# Designing a minibinder against a DUF3231 family protein

The target was a DUF3231 family protein from Bacillaceae, possibly a single domain of it.

Target sequence: MPESPRLSSSEIGILWMTYQQKTMVLMMLEYFIEKADDEEAKKIMTEVQVQIQPYIQKIEELFKAENIAVPIGFTKEDVNKEVPKLYDNGFDIMLLRMLKEISMGMHTLNITMTYRADITMMFRELTQNTQKFYDDCTQYLLEKGLLPRSPYVATQKPVEHVKGTNYLGVQFERKAGTEYS

Its site was a largely hydrophobic, methionine-rich helical surface bordered by loops. The binder had 67 residues and met it with two helices.

Starting binder: MSDADDLKLLLKLFKKAKDEFDEEFDEFIEDYDDDTKEDFREHKAQFTASQDEIIDLMEDMIEALEQ

Here is the predicted structure of the unmutated complex.
């Protein structure tokens, strides 16, 4: 690697926030994995858990190298493993998918605030991995019939000779969940 | 316990964690200069908006389950 300049204030800020976000996801995953009945859901959540750990460690190393206090973050102390099973039918994956939607936007924007090549690469990797896991969650929910989908576009069936009104049946939900972000 | 009651418990735990995050943030920025604090607050605002969105979703799901 070429010379690593000191972290800029923008890099410190996005790394600090990313550390918090990843420890929060880890905390929730520990709870969800323990309560999961479905092996496919558990596999997705475990893969996310394994993928996140090295980035948390990397941020800790970056902060120690700059004499920045490593945040506590969201820890195992925030998990109450005595909480009963919260749901059937994929709520854990629905919530994880929403977390990945939010993360995907944040990681992409964070790339534009990086100056060090290693920090830029970290957020590129996080962006790519988050997109993959979002897709995995989406596929899981579709296969289980738990994700609302846009209705079929009526224009493939000519209902009227004049199609003006059927144009209004265009896809409603380019991402019905995008108002989340 | 109903699914709505279970989700209420998870929501309560998430709100507590959000409050602890807010306290930790205030400690983190305490000794930085005002310009740097402002930069950190901008980053936090984006993250907090995301947390609020998750809370809103959980509340909407609880409401739907109770109808």
């Amino acid at each position: 690697m070429p010379e690593s300049p000191r972290l800029s204030s923008s890099e410190i800020g996005i790394l600090w926030m990313t550390y918090q976000q990843k420890t929060m996801v880890l905390m929730m995953l520990e709870y969800f994995i323990e309560k999961a009945d479905d092996e496919e859901a558990k596999k997705i959540m475990t893969e996310v858990q394994v993928q996140i750990q090295p980035y948390i460690q990397k941020i800790e190393e970056l902060f120690k190298a700059e004499n920045i206090a490593v945040p506590i973050g969201f820890t195992k102390e925030d998990v109450n493993k005595e909480v009963p099973k919260l749901y059937d039918n994929g709520f854990d994956i629905m919530l994880l998918r929403m977390l990945k939607e939010i993360s995907m936007g944040m990681h992409t924007l964070n790339i534009t605030m990086t100056y060090r090549a290693d920090i830029t690469m970290m957020f590129r990797e996080l962006t790519q991995n988050t997109q993959k896991f979002y897709d995995d969650c989406t596929q899981y929910l579709l296969e289980k019939g738990l994700l609302p989908r846009s209705p079929y576009v009526a224009t493939q069936k000519p209902v009227e000779h004049v199609k003006g009104t059927n144009y209004l049946g265009v896809q409603f939900e380019r991402k019905a969940g995008t108002e989340y972000s | 316990m109903s699914d709505a009651d279970d989700l209420k418990l998870l929501l309560k735990l998430f709100k507590k964690a959000k409050d602890e995050f807010d306290e930790e943030f205030d400690e983190f920025i305490e000794d930085y200069d005002d310009d740097t604090k402002e930069d950190f607050r901008e980053h936090k605002a984006q993250f907090t908006a995301s947390q609020d969105e998750i809370i809103d979703l959980m509340e909407d799901m609880i409401e739907a389950l109770e109808q």

All structures and binding effects described here were computed, not measured. Each design was made from, and compared with, the best so far, called the template.

## The helical face and the neighbouring loop

H43V/E53Y was predicted to be a neutral change. In binder helix 2, H43 had packed against target G13, I14 and M113, of which valine kept only I14. Tyrosine reached target I102, where E53 had only grazed M98.

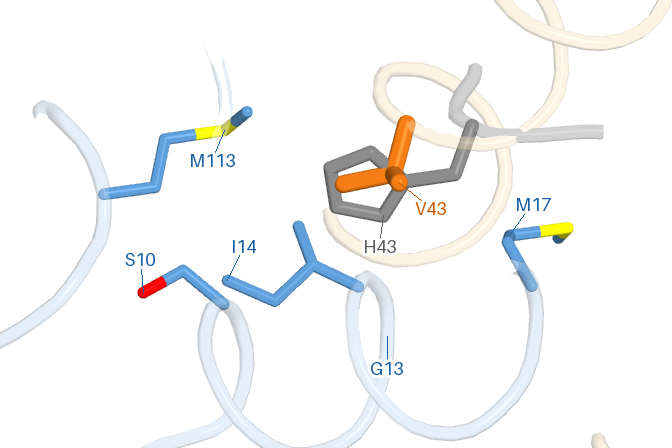
H43V is shown near target G13, I14 and M113, with the old side chain gray, the new one orange and target residues blue. The close-ups each come from a single predicted structure, whose polar contacts are dashed; only those that persist from model to model count as bonds in the text.

For Y32L/I54V, predicted binding went down, and no reliable pose emerged. The binder's loop residue Y32 had just brushed target I12 and I68, while I54 in helix 2 had rested on target L99 and I102. Valine may have left that hydrophobic patch underfilled, but neither swap was tested alone.

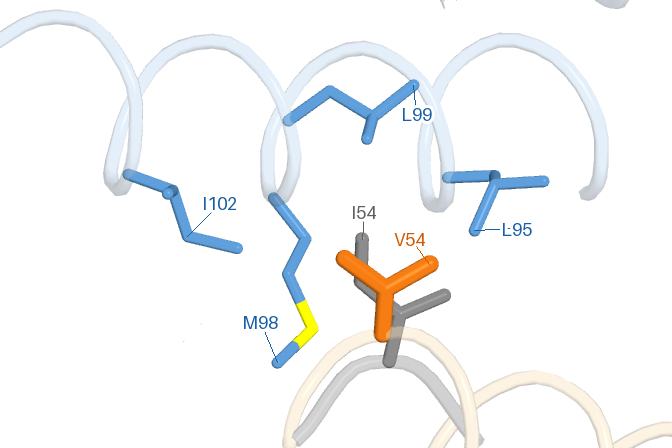
I54V is shown beside target L99 and I102.

With E24L introduced, modelled affinity fell. In helix 1, E24 had packed against target W16, P71 and I72, hydrogen bonding to Q20 and the backbone of I72 and G73. Leucine, whose side chain cannot hydrogen bond, kept only W16, and the pose shifted. Losing that polar anchor probably contributed.

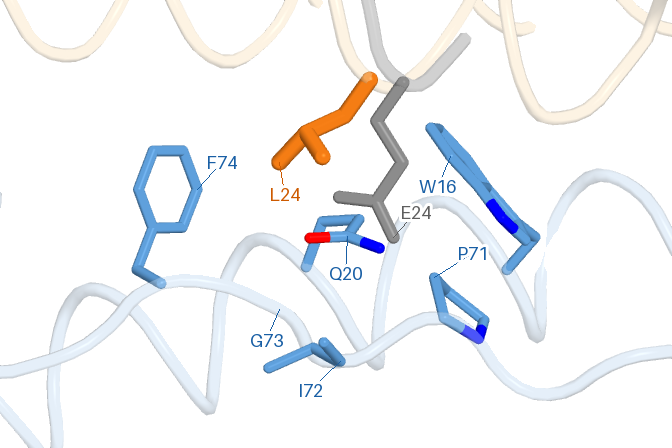
E24L is shown with target W16, Q20, P71, I72 and G73.

In silico, the H43I/E53D variant was on par with the template. Isoleucine retained target G13 and I14 but lost M113, and aspartate only skimmed target I102. Neither original side chain seemed essential.

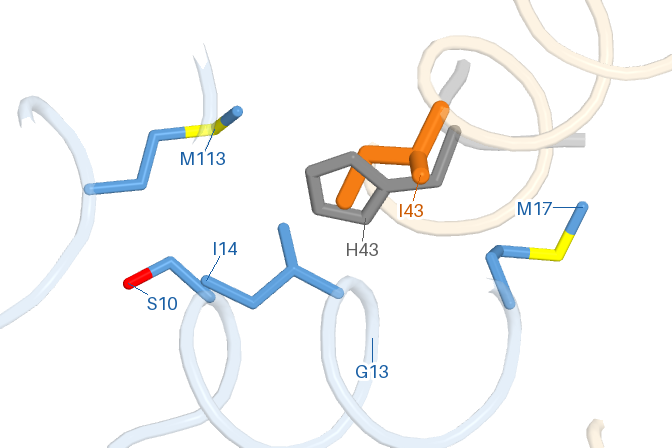
H43I is shown near target G13, I14 and M113.

F28E/F47L produced much weaker predicted binding and no credible pose. F28 in helix 1 had covered target I12 and W16, and F47 in helix 2 had lain across target M17, Q21, M24 and M106. A charge on a hydrophobic patch and the loss of a broad ring could each have been costly.

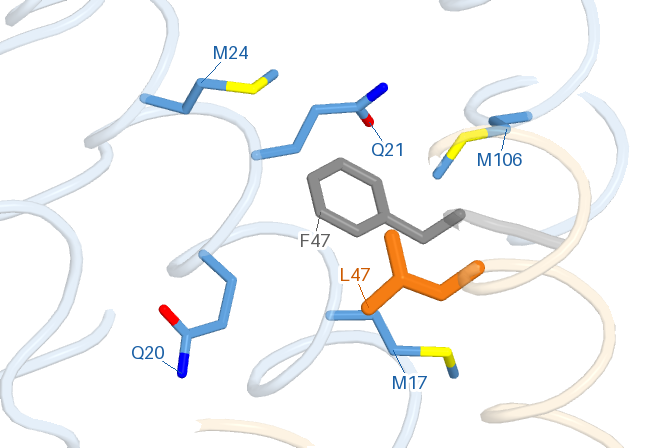
F47L is shown among target M17, Q21, M24 and M106.

With E24R/K44F, the binder likely ranked below the template. Arginine preserved the hydrogen bonds of E24 and added a salt bridge to target D78, but no longer packed on P71 and I72. In helix 2, phenylalanine hardly reached target M17, where K44 had rested. Either packing loss might explain the result; keeping the hydrogen bonds was not enough.

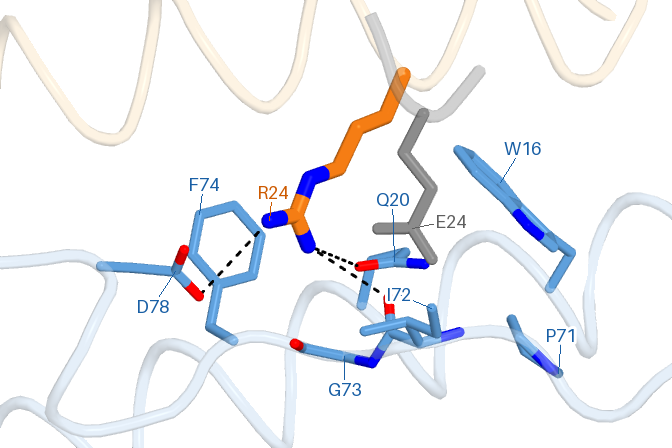
E24R is shown with target Q20, I72, G73 and D78.

## The margins of the interface

D6G/E20M amounted to a neutral change in the model. Glycine gave up most of the packing of D6 against target L86, while methionine removed a negative charge near target D78. Binder D3 also moved close to the like-charged target D88, so small gains and losses in helix 1 may have cancelled.

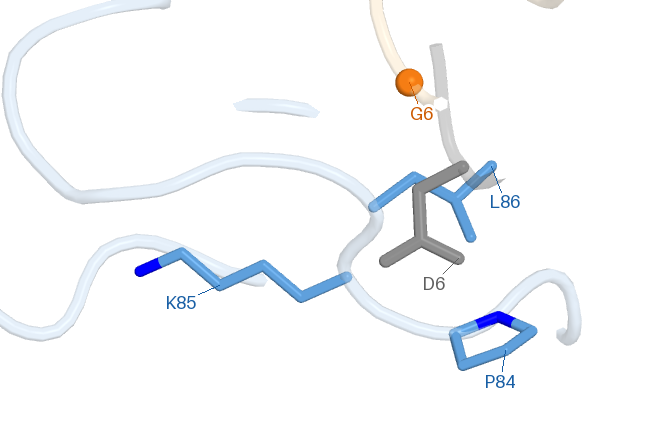
D6G is shown beside target P84, K85 and L86.

For E53W, predicted binding was flat. The large ring packed against target M98, E101 and I102, where glutamate had scarcely made contact. The added surface brought no evident benefit.

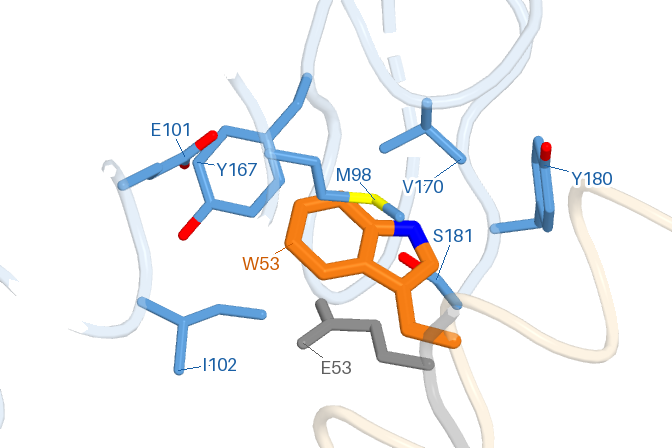
E53W is shown with target M98, E101 and I102.

With E20Y/F25N introduced, computed affinity fell and the pose became uncertain. Tyrosine removed the like charge near target D78, while asparagine replaced a helix 1 ring that had packed on target W16. Position 20 had tolerated methionine, which made F25N the likelier cause, though it was not isolated.

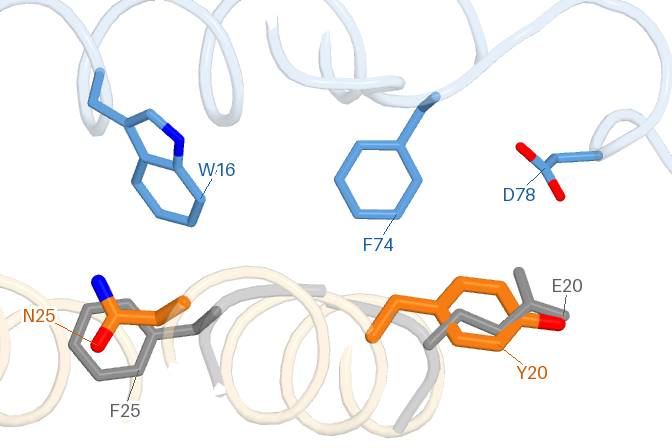
E20Y/F25N is shown near target W16, F74 and D78.

The modelled affinity of the E53D variant matched the template's. Aspartate lost even the faint contact with target M98. From a short acid to a bulky aromatic, side chains at binder position 53 appeared interchangeable.

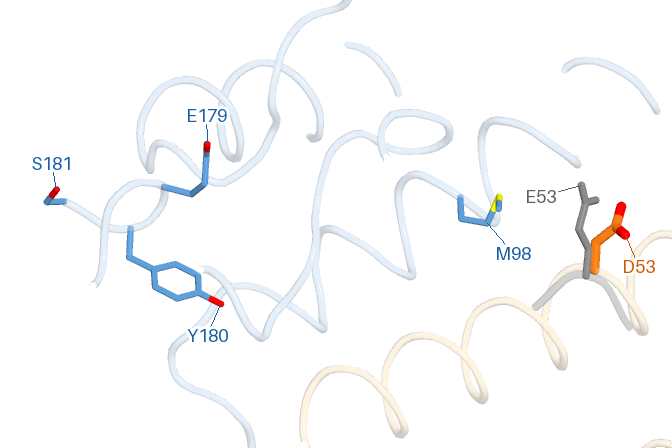
E53D is shown near target M98.

## The tryptophan patch and the ends of the site

F28L produced tighter predicted binding and became the template. Phenylalanine had packed on target I12 and W16; leucine kept W16 and reached the loop residues A69 and P71. The pose shifted, bringing binder I29 and Y32 onto W16 and binder D39 into a hydrogen bond with target S9. Some contacts went, including the bond from binder E24 to target Q20. The smaller hydrophobic side chain apparently let the binder settle more closely around the tryptophan.

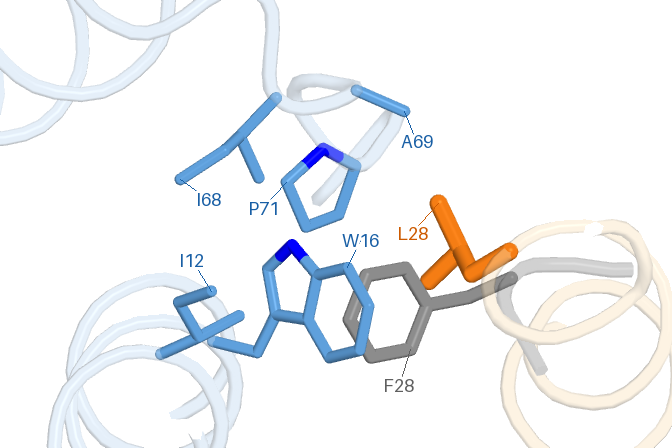
F28L is shown with target I12, W16, A69 and P71.

With D3N/D39S, the binder was predicted to rank far below the template, and no dependable pose was found. D3, early in helix 1, had hydrogen bonded to the backbone of target Y87 and packed against Y87 and F91. D39 in helix 2 had bonded to target S9. Removing both carboxylates may have loosened both ends of the interface.

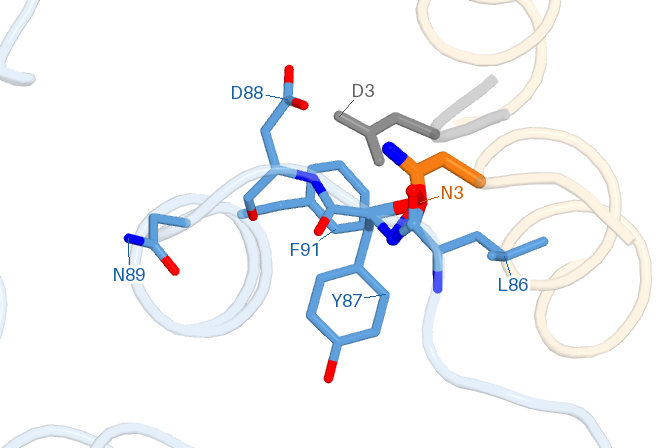
D3N is shown near target Y87, D88 and F91.

H43Q was a neutral change by prediction. Glutamine traded the histidine's packing on target I14 and M113 for hydrogen bonds to the backbone of S10 and G13. Polar and hydrophobic side chains thus seemed equally acceptable here.

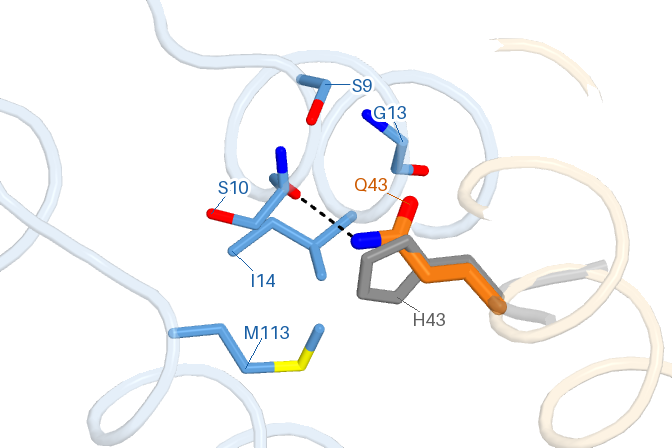
H43Q is shown with target S10, G13, I14 and M113.

For L7M/Q46R, predicted binding went up, and both swaps were carried forward. L7 in helix 1 had only grazed target L95, whereas methionine packed against F91. Q46 in helix 2 had brushed target L109 and M113, whereas arginine lay against M113. Longer, flexible side chains plausibly firmed up marginal contacts, although their separate contributions were unknown.

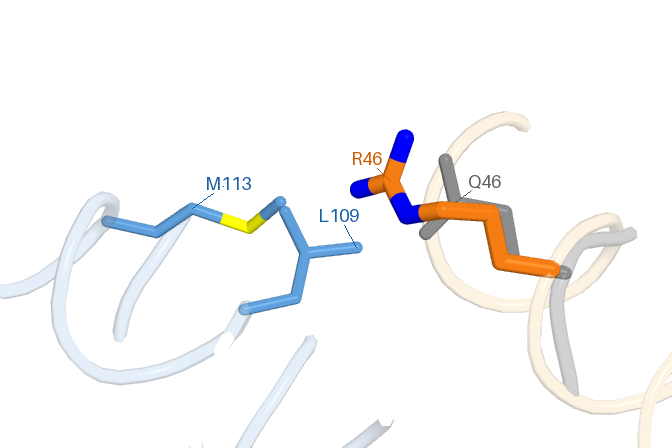
Q46R is shown beside target L109 and M113.

## The central methionines and the polar contacts

With L9F/F14Y introduced, modelled affinity rose, and the pair entered the template. Both swaps lay in helix 1. L9 had made no lasting contact, but phenylalanine packed against target Y31. F14 had touched target M24, and tyrosine covered M28 as well. Binder E20 also ceased to lie close to target D78. Aromatic rings pack well against methionine and each other, which may explain the joint gain.

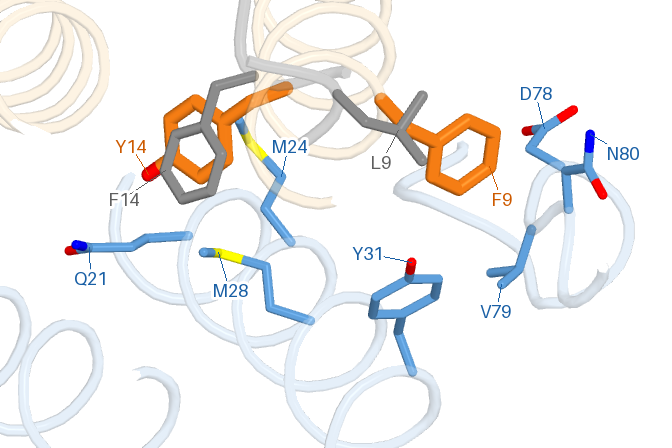
L9F/F14Y is shown with target M24, M28 and Y31.

In silico, the affinity of E24M/D39N declined sharply, leaving no convincing pose. Methionine could not replace the hydrogen bond from binder E24 to the backbone of target I72, and asparagine removed the charge from the partner of target S9. Both positions had featured in earlier setbacks, but their shares in this one could not be separated.

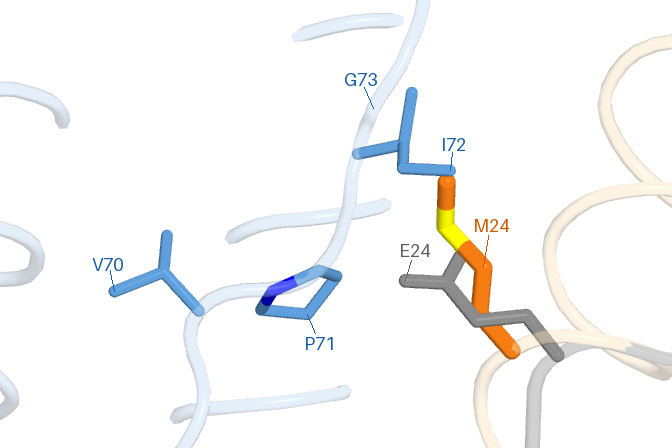
E24M is shown near target P71, I72 and G73, with the variant laid onto the earlier design's pose.

Y14N/F47M produced far weaker predicted binding in a different pose. Binder Y14 had covered target M24 and M28, and binder F47 had packed on M17, Q20 and Q21. Now asparagine lay on M17 and methionine on M24 and M28, so the two positions had roughly exchanged partners. The rings had probably helped fix the binder's orientation.

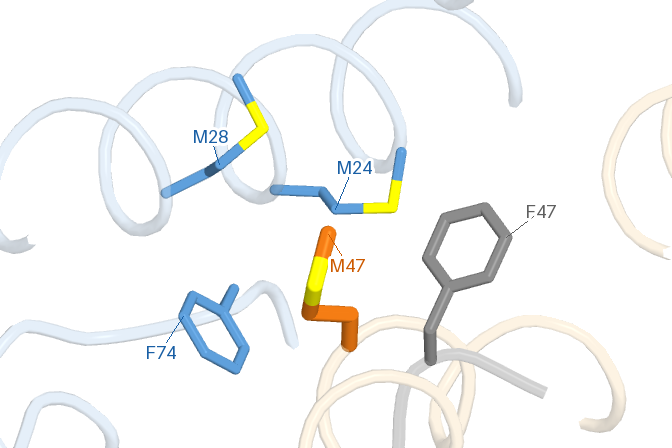
F47M is shown near target M24, M28 and F74, with the old binder laid onto the new pose.

## The whole interface

The best design carried L7M/L9F/F14Y/F28L/Q46R. It was predicted to bind far better than the starting binder, and its interface was modelled with confidence.

Final binder: MSDADDMKFLLKLYKKAKDEFDEEFDELIEDYDDDTKEDFREHKARFTASQDEIIDLMEDMIEALEQ

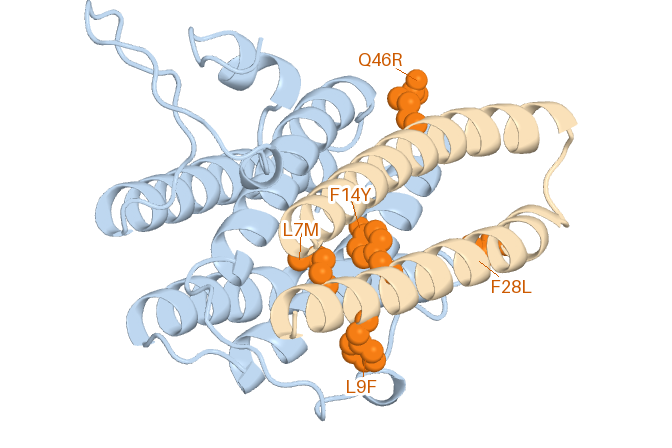
The final complex is shown with the target pale blue, the binder pale orange and side chains that differ from the start as orange spheres.

The predictions favored broad hydrophobic coverage. Binder aromatics at 14, 21, 25 and 47 covered the region around target M17, M24 and M28, while leucine at 28, helped by I29, Y32 and F40, enclosed target W16. Binder I54 met target L99 and I102. At the edges, the model favored binder M7, F9 and R46 against target F91, Y31 and M113, though these arrived in paired swaps.

Among polar contacts, the predictions favored keeping binder E24 at the backbone of target I72, and aspartates at 3 and 39 near the target's Y87–D88 loop and S9. Binder positions 43 and 53 accepted varied side chains without gain. The changes to avoid were replacing E24, putting a charge at 28, trimming the rings at 14, 25 or 47, shortening I54 and removing those aspartates. Of these, only the first was tested alone.